Interviewer: The target is a bacterial P-II family nitrogen regulator: MAGLSRIEIICDMSKFQTLKRCLSESDLRVGGMTFTQVLGCGIEKGTKEYEVDENYEMELLPKIQVAVVVDSDAVDALTQTLMKELYTGHIGDGKIFVYSLDNVIRIRTGDEGTDAL

The starting minibinder is: GPEVEVEIDEEERTAIYTLGDIEIVVTLNESLEYDAVATVDGREFDFTGKLFGADPDNFAENAEEVYLFALDVVESFKNN

This is the structural model for those sequences.
Amino acid sequence: MAGLSRIEIICDMSKFQTLKRCLSESDLRVGGMTFTQVLGCGIEKGTKEYEVDENYEMELLPKIQVAVVVDSDAVDALTQTLMKELYTGHIGDGKIFVYSLDNVIRIRTGDEGTDAL
Amino acid sequence: GPEVEVEIDEEERTAIYTLGDIEIVVTLNESLEYDAVATVDGREFDFTGKLFGADPDNFAENAEEVYLFALDVVESFKNN
Repeated sequence: MAGLSRIEIICDMSKFQTLKRCLSESDLRVGGMTFTQVLGCGIEKGTKEYEVDENYEMELLPKIQVAVVVDSDAVDALTQTLMKELYTGHIGDGKIFVYSLDNVIRIRTGDEGTDAL
Repeated sequence: GPEVEVEIDEEERTAIYTLGDIEIVVTLNESLEYDAVATVDGREFDFTGKLFGADPDNFAENAEEVYLFALDVVESFKNN
């Protein structure tokens, strides 16, 4: 059975157009994608000056979460492309989560694995 | 340009947008939580989220915001 992996990317909404372009230009067999708008909770960190603003508060920041299932053989190429295109070197560049999948089941049809995509 | 057709059912809190071969169905509850499903060329794209800073009483405007977000995504994949 060919291996399947779920790739989940979470990044700032400001990177959405770059993320969308990377995914749409990738030569991937995709059964569909899920896009979720979320709020991320965090303090804006990166280079922080020694003096702390006492009014600095935790902010909820708009994030985009995208999930796609791909052949496991495509994971390395896709993640390397995403890392290259989303990289700035600052805290907040986002995360890529890679999950190996035991199975995928389409509820409507009972199809499994690649056939469920 | 192509014209969008909109069917709105406020009791079911659903809006259906048809633009050529693209169909986008938006469901948006009073808490501004949404689901949308876009269909183009046999491919489905799912969208979920919550609108922030919107007026909950403006269903049609809120649904259109979700539609435009989903359309922007789908159009990027349609030409590939």

Every structure and binding outcome here is computed rather than measured.

How would you classify swapping the binder's phenylalanine 77 to arginine: enhancing, neutral or detrimental?

Designer: Detrimental to predicted binding, so the starting design remains the current lead. Phe77, on the binder's helix, rests against the target's Leu23, Ser24 and Met33. With arginine, no reliable complex emerges, probably because a charge is poorly suited to that largely nonpolar patch.

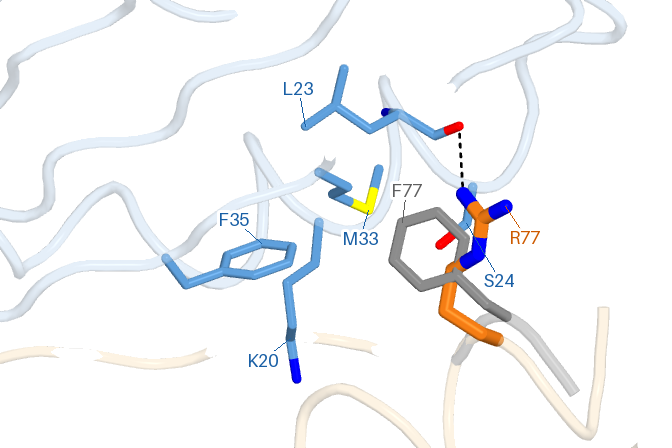
Phenylalanine 77 to arginine, with the old side chain gray, the new one orange, and target Lys20, Leu23, Ser24, Met33 and Phe35 blue. In every panel, a dashed line is a polar contact in that particular model; the discussion ignores those that don't recur across predictions.

Interviewer: Is a mutant with phenylalanine 45 to alanine, aspartate 46 to glutamate, threonine 48 to histidine and serine 76 to glutamate better, worse or the same?

Designer: Far better in the prediction, and it becomes the current lead. On the binder's fifth strand, Ala45 nestles against target Met33, which phenylalanine only grazes. Glu46 and His48 keep the backbone hydrogen bonds to target Met33, Phe35 and Gln37, while histidine trades a hydrogen bond to target Thr36 for packing. On the helix, Glu76 loses serine's hydrogen bond to target Lys20 but still lies against it, and adds packing and a backbone hydrogen bond with target Ser24.

Binder Glu44 also gains a backbone bond to target Gly32, and binder Arg43 meets target Arg29 despite their like charges. The smaller alanine may let the strands pair further, but no swap can be credited individually.

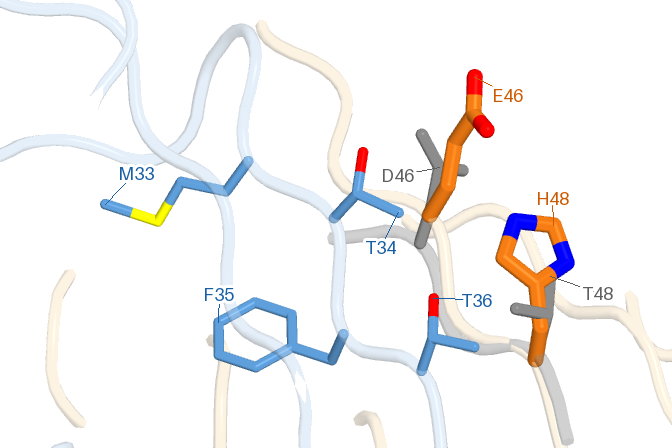
Threonine 48 to histidine and aspartate 46 to glutamate, beside target Met33, Thr34, Phe35 and Thr36.

Interviewer: Will tyrosine 34 to histidine let the binder engage the target more strongly?

Designer: No, far less strongly, the model predicts. Tyr34, on the binder's fourth strand, both hydrogen-bonds to target Gln37 and leans on it. Histidine hardly reaches that residue, suggesting that tyrosine's length matters.

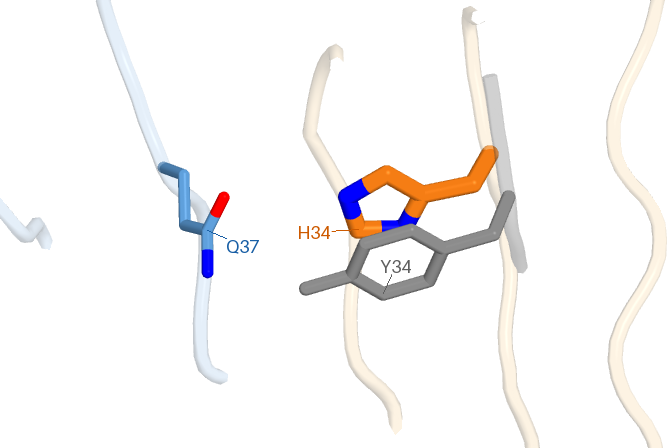
Tyrosine 34 to histidine, beside target Gln37.

Interviewer: Is valine 73 to threonine likely to strengthen binding?

Designer: Yes, it is predicted to, and this mutant becomes the current lead. Threonine keeps this helix position's contacts with target Phe16 and Phe35 and adds target Lys20, while binder Val40 gains contact with target Val30. Threonine has nearly valine's shape, and its hydroxyl may suit a spot between aromatic rings and a lysine.

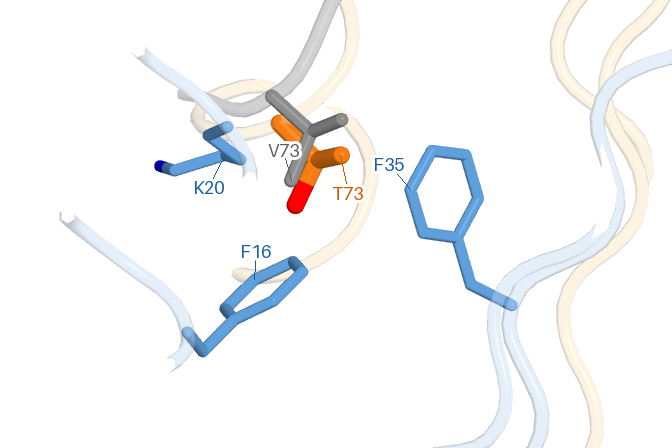
Valine 73 to threonine, among target Phe16, Lys20 and Phe35.

Interviewer: Does threonine 73 to leucine tighten or loosen the modelled complex?

Designer: It loosens it greatly. Threonine fits among the target's Phe16, Lys20 and Phe35, whereas the leucine mutant cannot be placed with confidence. The space seems too tight for a longer side chain, even a hydrophobic one.

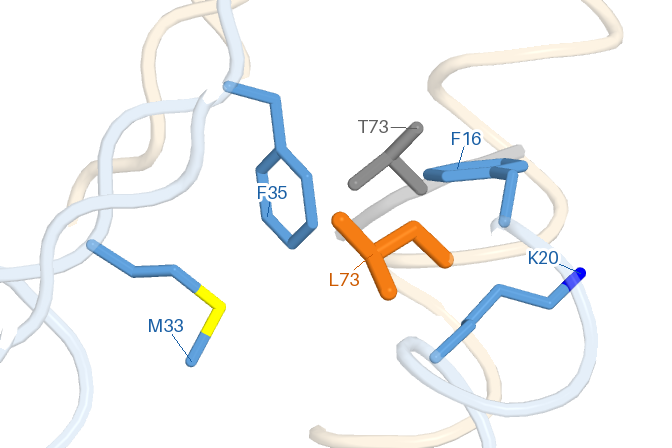
Threonine 73 to leucine, with target Phe16, Lys20, Met33 and Phe35.

Interviewer: Is binding preserved, improved or reduced after glutamate 76 to tyrosine?

Designer: Predicted binding is sharply reduced. Tyrosine still touches target Lys20 and adds a hydrogen bond to target Gln17, but the backbone bond to target Ser24 disappears. Binder Arg43, Phe69 and Val74 also lose contact with target Gly31, Met13 and Val30, respectively. The bulky ring may shift the whole binder.

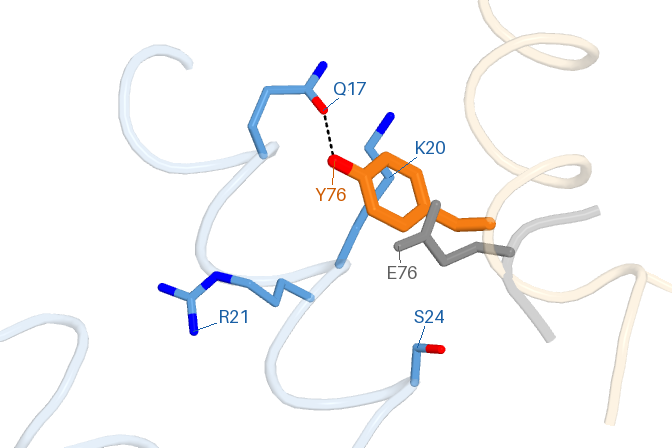
Glutamate 76 to tyrosine, near target Gln17, Lys20, Arg21 and Ser24.

Interviewer: Would you call alanine 45 to tryptophan enhancing, neutral or detrimental?

Designer: Highly detrimental to predicted affinity. Alanine sits against target Met33, and tryptophan leaves no trustworthy bound arrangement. Such a large ring probably holds the pairing strands apart.

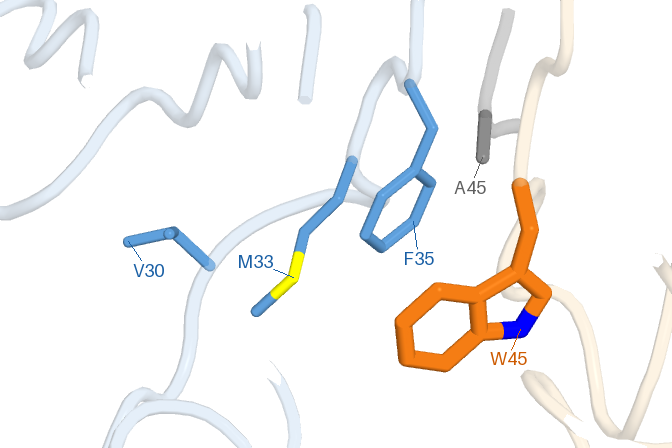
Alanine 45 to tryptophan, near target Val30, Met33 and Phe35.

Interviewer: Take arginine 43 to aspartate, alanine 45 to tyrosine, histidine 48 to threonine and threonine 73 to phenylalanine. Better, worse or the same?

Designer: Far worse, by prediction. In the current lead, those positions touch the target's Arg29 to Gly31 loop, Met33, Thr36 and Phe16, respectively, but the mutant has no dependable placement. Aspartate could relieve repulsion from target Arg29, yet rings at binder positions 45 and 73 plausibly crowd the interface. The effects cannot be separated.

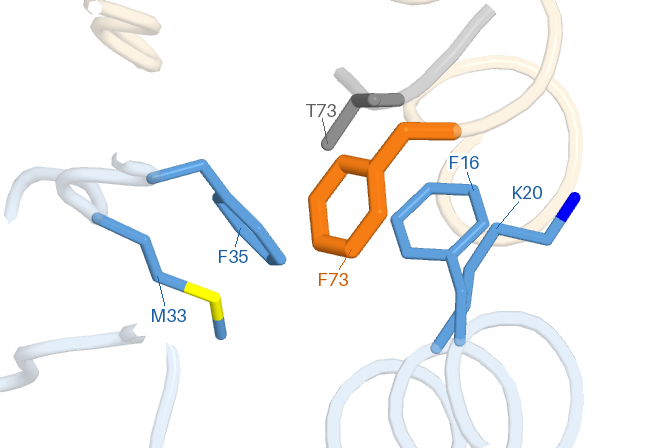
Threonine 73 to phenylalanine, with target Phe16, Lys20, Met33 and Phe35.

Interviewer: Will the binder engage more strongly with valine 40 to leucine, glutamate 46 to serine, threonine 73 to isoleucine and valine 74 to alanine?

Designer: No, it is expected to engage far less strongly, and no convincing complex forms. Both valines normally touch target Val30, binder Glu46 pairs with the target's strand, and binder Thr73 sits by target Phe16 and Phe35. Extra bulk at 73 or lost packing at 74 could contribute, though neither is isolated.

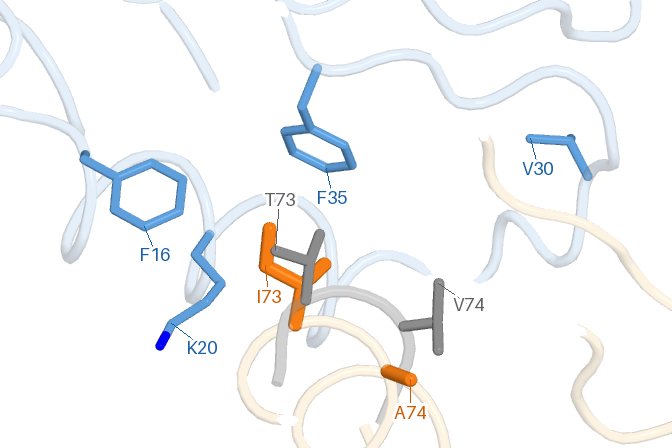
Threonine 73 to isoleucine and valine 74 to alanine, with target Phe16, Lys20, Val30 and Phe35.

Interviewer: Are asparagine 29 to alanine and lysine 50 to proline likely to strengthen binding?

Designer: Yes, the prediction improves, and both swaps join the current lead. Position 29, on the binder's third strand, has no lasting target contact either way. On the fifth strand, Pro50 presses against target Gln37, which lysine only brushes. Proline may also stiffen the backbone, although an indirect contribution from the alanine remains possible.

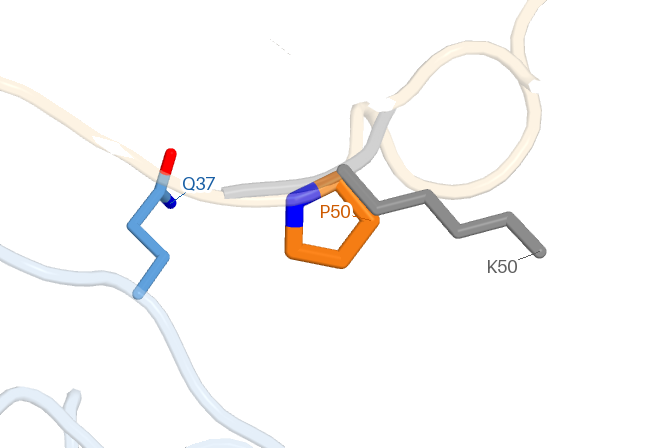
Lysine 50 to proline, beside target Gln37.

Interviewer: Do phenylalanine 52 to leucine, threonine 73 to valine, valine 74 to alanine and glutamate 76 to serine tighten or loosen the complex?

Designer: They loosen the modelled complex considerably. Leu52, in a binder loop, still touches target Leu39, and binder Val73 keeps threonine's neighbours. But Ala74 loses target Val30, Ser76 loses target Ser24, and binder Val40 and Arg43 shed contacts with the target's Val30 loop. Those losses apparently outweigh a hydrogen bond gained between binder Asp72 and target Gln17.

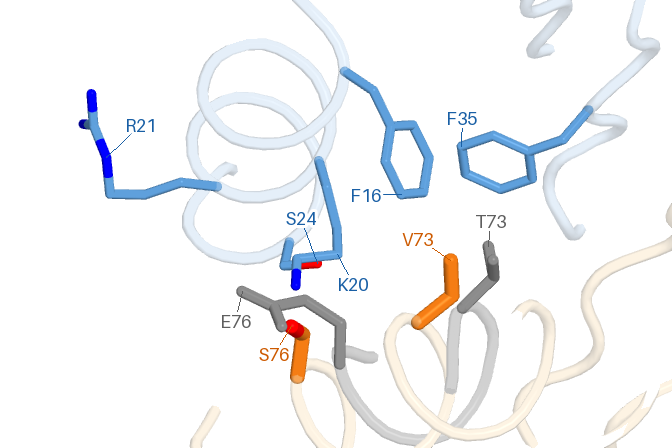
Threonine 73 to valine and glutamate 76 to serine, with target Phe16, Lys20, Arg21, Ser24 and Phe35.

Interviewer: Is binding preserved, improved or reduced with histidine 48 to tyrosine, phenylalanine 52 to arginine, phenylalanine 69 to threonine and asparagine 80 to lysine?

Designer: Greatly reduced in the model, which leaves the binder's position uncertain. In the current lead, His48 rests on target Thr36, Phe52 on target Leu39 and Phe69 on target Met13, Phe16 and Gln37, while Asn80 bonds to the target's backbone. Removing two phenyl rings probably costs hydrophobic packing, but any of the four swaps could matter.

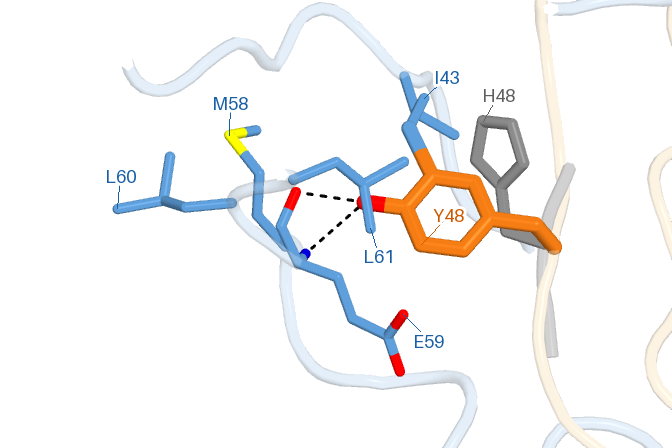
Histidine 48 to tyrosine, with the old binder overlaid on the new placement, near target Ile43, Met58, Glu59, Leu60 and Leu61.

Interviewer: How do you classify glutamate 46 to serine together with histidine 48 to serine?

Designer: Strongly detrimental to computed affinity, with no credible docking. The original residues form backbone hydrogen bonds with target Met33, Phe35 and Gln37. Serine has the same backbone atoms, so the cause may be a less stable strand or the loss of histidine's packing against target Thr36.

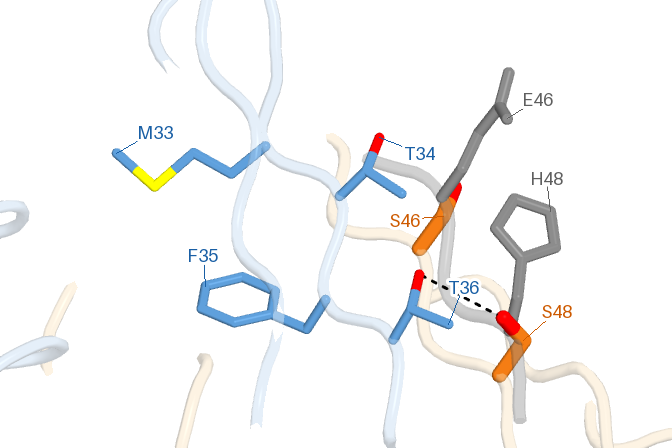
Histidine 48 to serine and glutamate 46 to serine, along target Met33 to Thr36.

Interviewer: Is tyrosine 34 to glutamine plus proline 50 to glutamine better, worse or the same?

Designer: Predicted to be far worse. Both original rings lie against target Gln37, and tyrosine hydrogen-bonds to it. The mutant yields no reliable structure with the target. Glutamines can hydrogen-bond too, but perhaps are too flexible to replace those rigid surfaces.

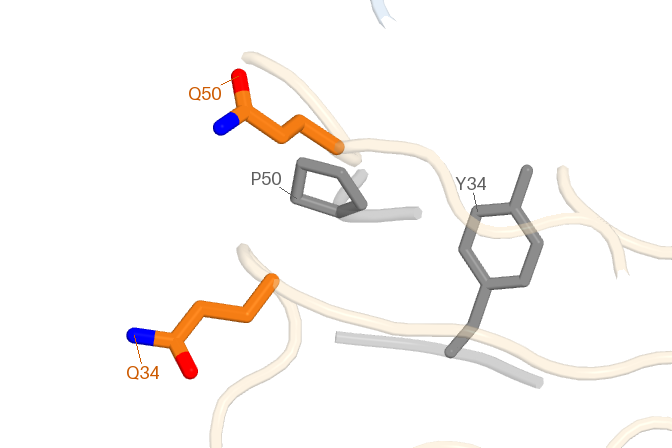
Proline 50 to glutamine and tyrosine 34 to glutamine, with the old binder overlaid on the new placement and no target residue close enough to draw.

Interviewer: Will asparagine 80 to leucine make the binder hold on more strongly?

Designer: No, much less strongly in the model. Asn80, the binder's last residue, hydrogen-bonds to the backbone of target Ser24 and Leu28 and touches target Asp27. Leucine's side chain cannot make those bonds and only skims target Arg29 and Gly31. The amide appears to pin down this end of the binder.

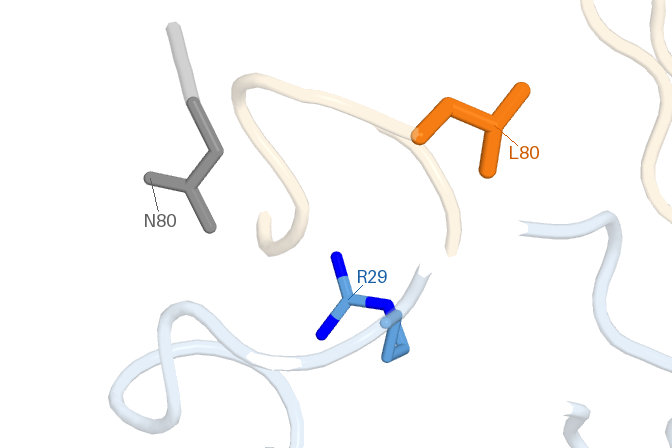
Asparagine 80 to leucine near target Arg29, with the old binder overlaid on the new placement.

Interviewer: Is valine 40 to leucine, by itself, likely to strengthen binding?

Designer: No, it is predicted to be about neutral, so the current lead keeps valine. This fourth-strand position loses most of its contact with target Val30, and binder Ala45 loses target Met33. Binder Phe77 now reaches that valine, however, which may compensate.

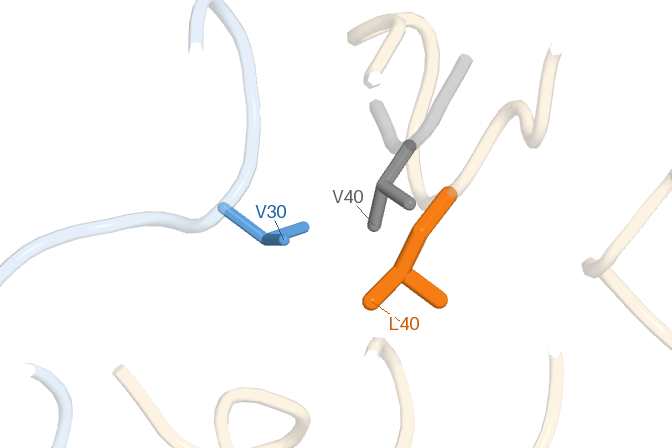
Valine 40 to leucine, beside target Val30.

Interviewer: Does alanine 45 to serine tighten or loosen the complex?

Designer: It loosens the computed complex markedly. Alanine fits against target Met33, whereas serine only grazes it and target Phe35. Binder Val40 and Arg43 also lose their hold on target Val30. Being small seems insufficient, since a hydroxyl is costly to bury among nonpolar neighbours.

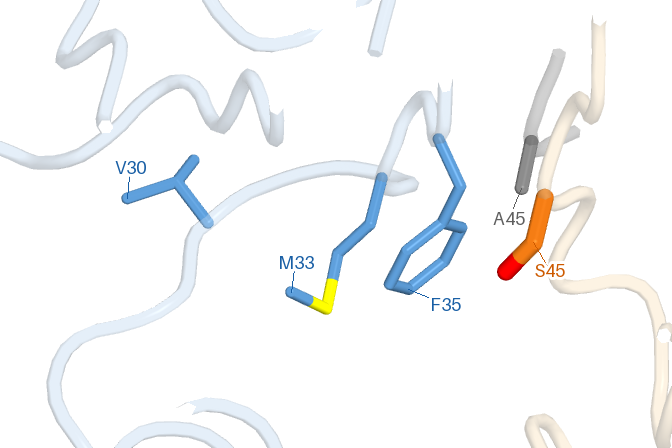
Alanine 45 to serine, near target Val30, Met33 and Phe35.

Interviewer: Following arginine 43 to leucine and glutamate 44 to arginine, is binding preserved, improved or reduced?

Designer: Heavily reduced, according to the prediction. Leucine removes the like-charge pairing with target Arg29 but gives up arginine's packing along target Arg29, Val30 and Gly31. Binder Arg44 loses glutamate's salt bridge to target Arg108, and its backbone bond moves from target Gly32 to Met33. Both lost packing and charge reversal may hurt.

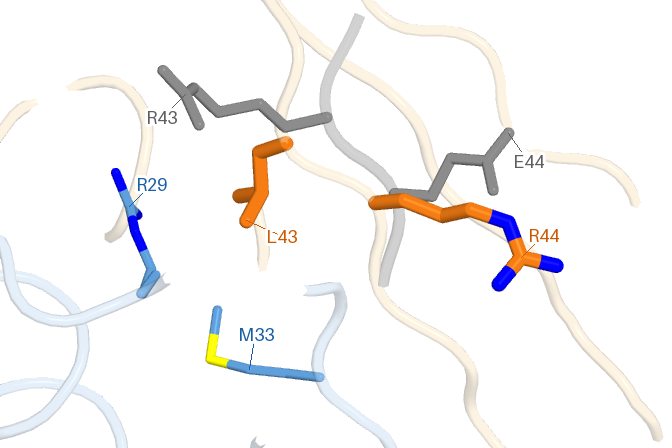
Glutamate 44 to arginine and arginine 43 to leucine near target Arg29 and Met33, with the old binder overlaid on the new placement.

Interviewer: Is tyrosine 34 to phenylalanine with phenylalanine 47 to glycine enhancing, neutral or detrimental?

Designer: Severely detrimental to predicted binding, leaving no well-defined complex. The first swap removes the hydroxyl available to bond with target Gln37, and the second removes the ring lying on target Phe35. Glycine may also destabilize the pairing strand, but each swap's share is unknown.

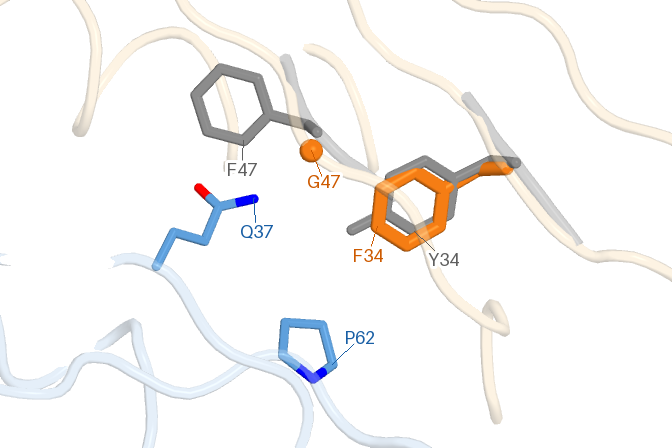
Tyrosine 34 to phenylalanine and phenylalanine 47 to glycine near target Gln37 and Pro62, with the old binder overlaid on the new placement.

Interviewer: Which design comes out best overall?

Designer: The one carrying Ala29, Ala45, Glu46, His48, Pro50, Thr73 and Glu76. It is predicted to bind far better than the start, with a confidently modelled interface.

Its sequence is: GPEVEVEIDEEERTAIYTLGDIEIVVTLAESLEYDAVATVDGREAEFHGPLFGADPDNFAENAEEVYLFALDTVEEFKNN

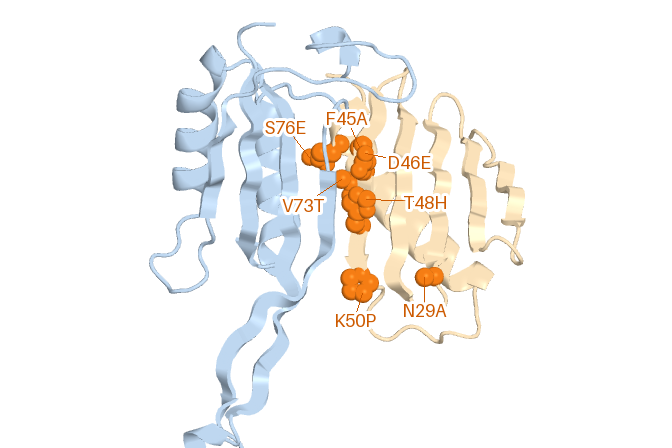
The whole final complex, with the target pale blue, the binder pale orange and side chains that differ from the start as orange spheres.

Interviewer: What does this target want from a binder?

Designer: The predictions favor a strand that pairs with the target's backbone from Gly32 to Gln37. On that binder strand, they favor a small nonpolar Ala45, an aromatic Phe47 against target Phe35, and Glu46 with His48 over two serines. At one end, long Arg43 lies along the target's loop and acidic Glu44 meets target Arg108. At the other, binder Tyr34 and Pro50 hold target Gln37.

Alongside, they favor a helix with hydrophobic Phe69, Val74 and Phe77 facing target Phe16, Val30 and Leu23, respectively, a compact Thr73, and acidic Asp72 and Glu76 near target Lys20. Beyond it, binder Asn80 offers an amide to the target's backbone.

They disfavor bulk at binder positions 45 and 73, a hydroxyl at 45, histidine at 34, tyrosine at 76, arginine at 77 and leucine at 80. Those warnings rest on single swaps, so they are firmer than preferences drawn from combined swaps or contacts alone.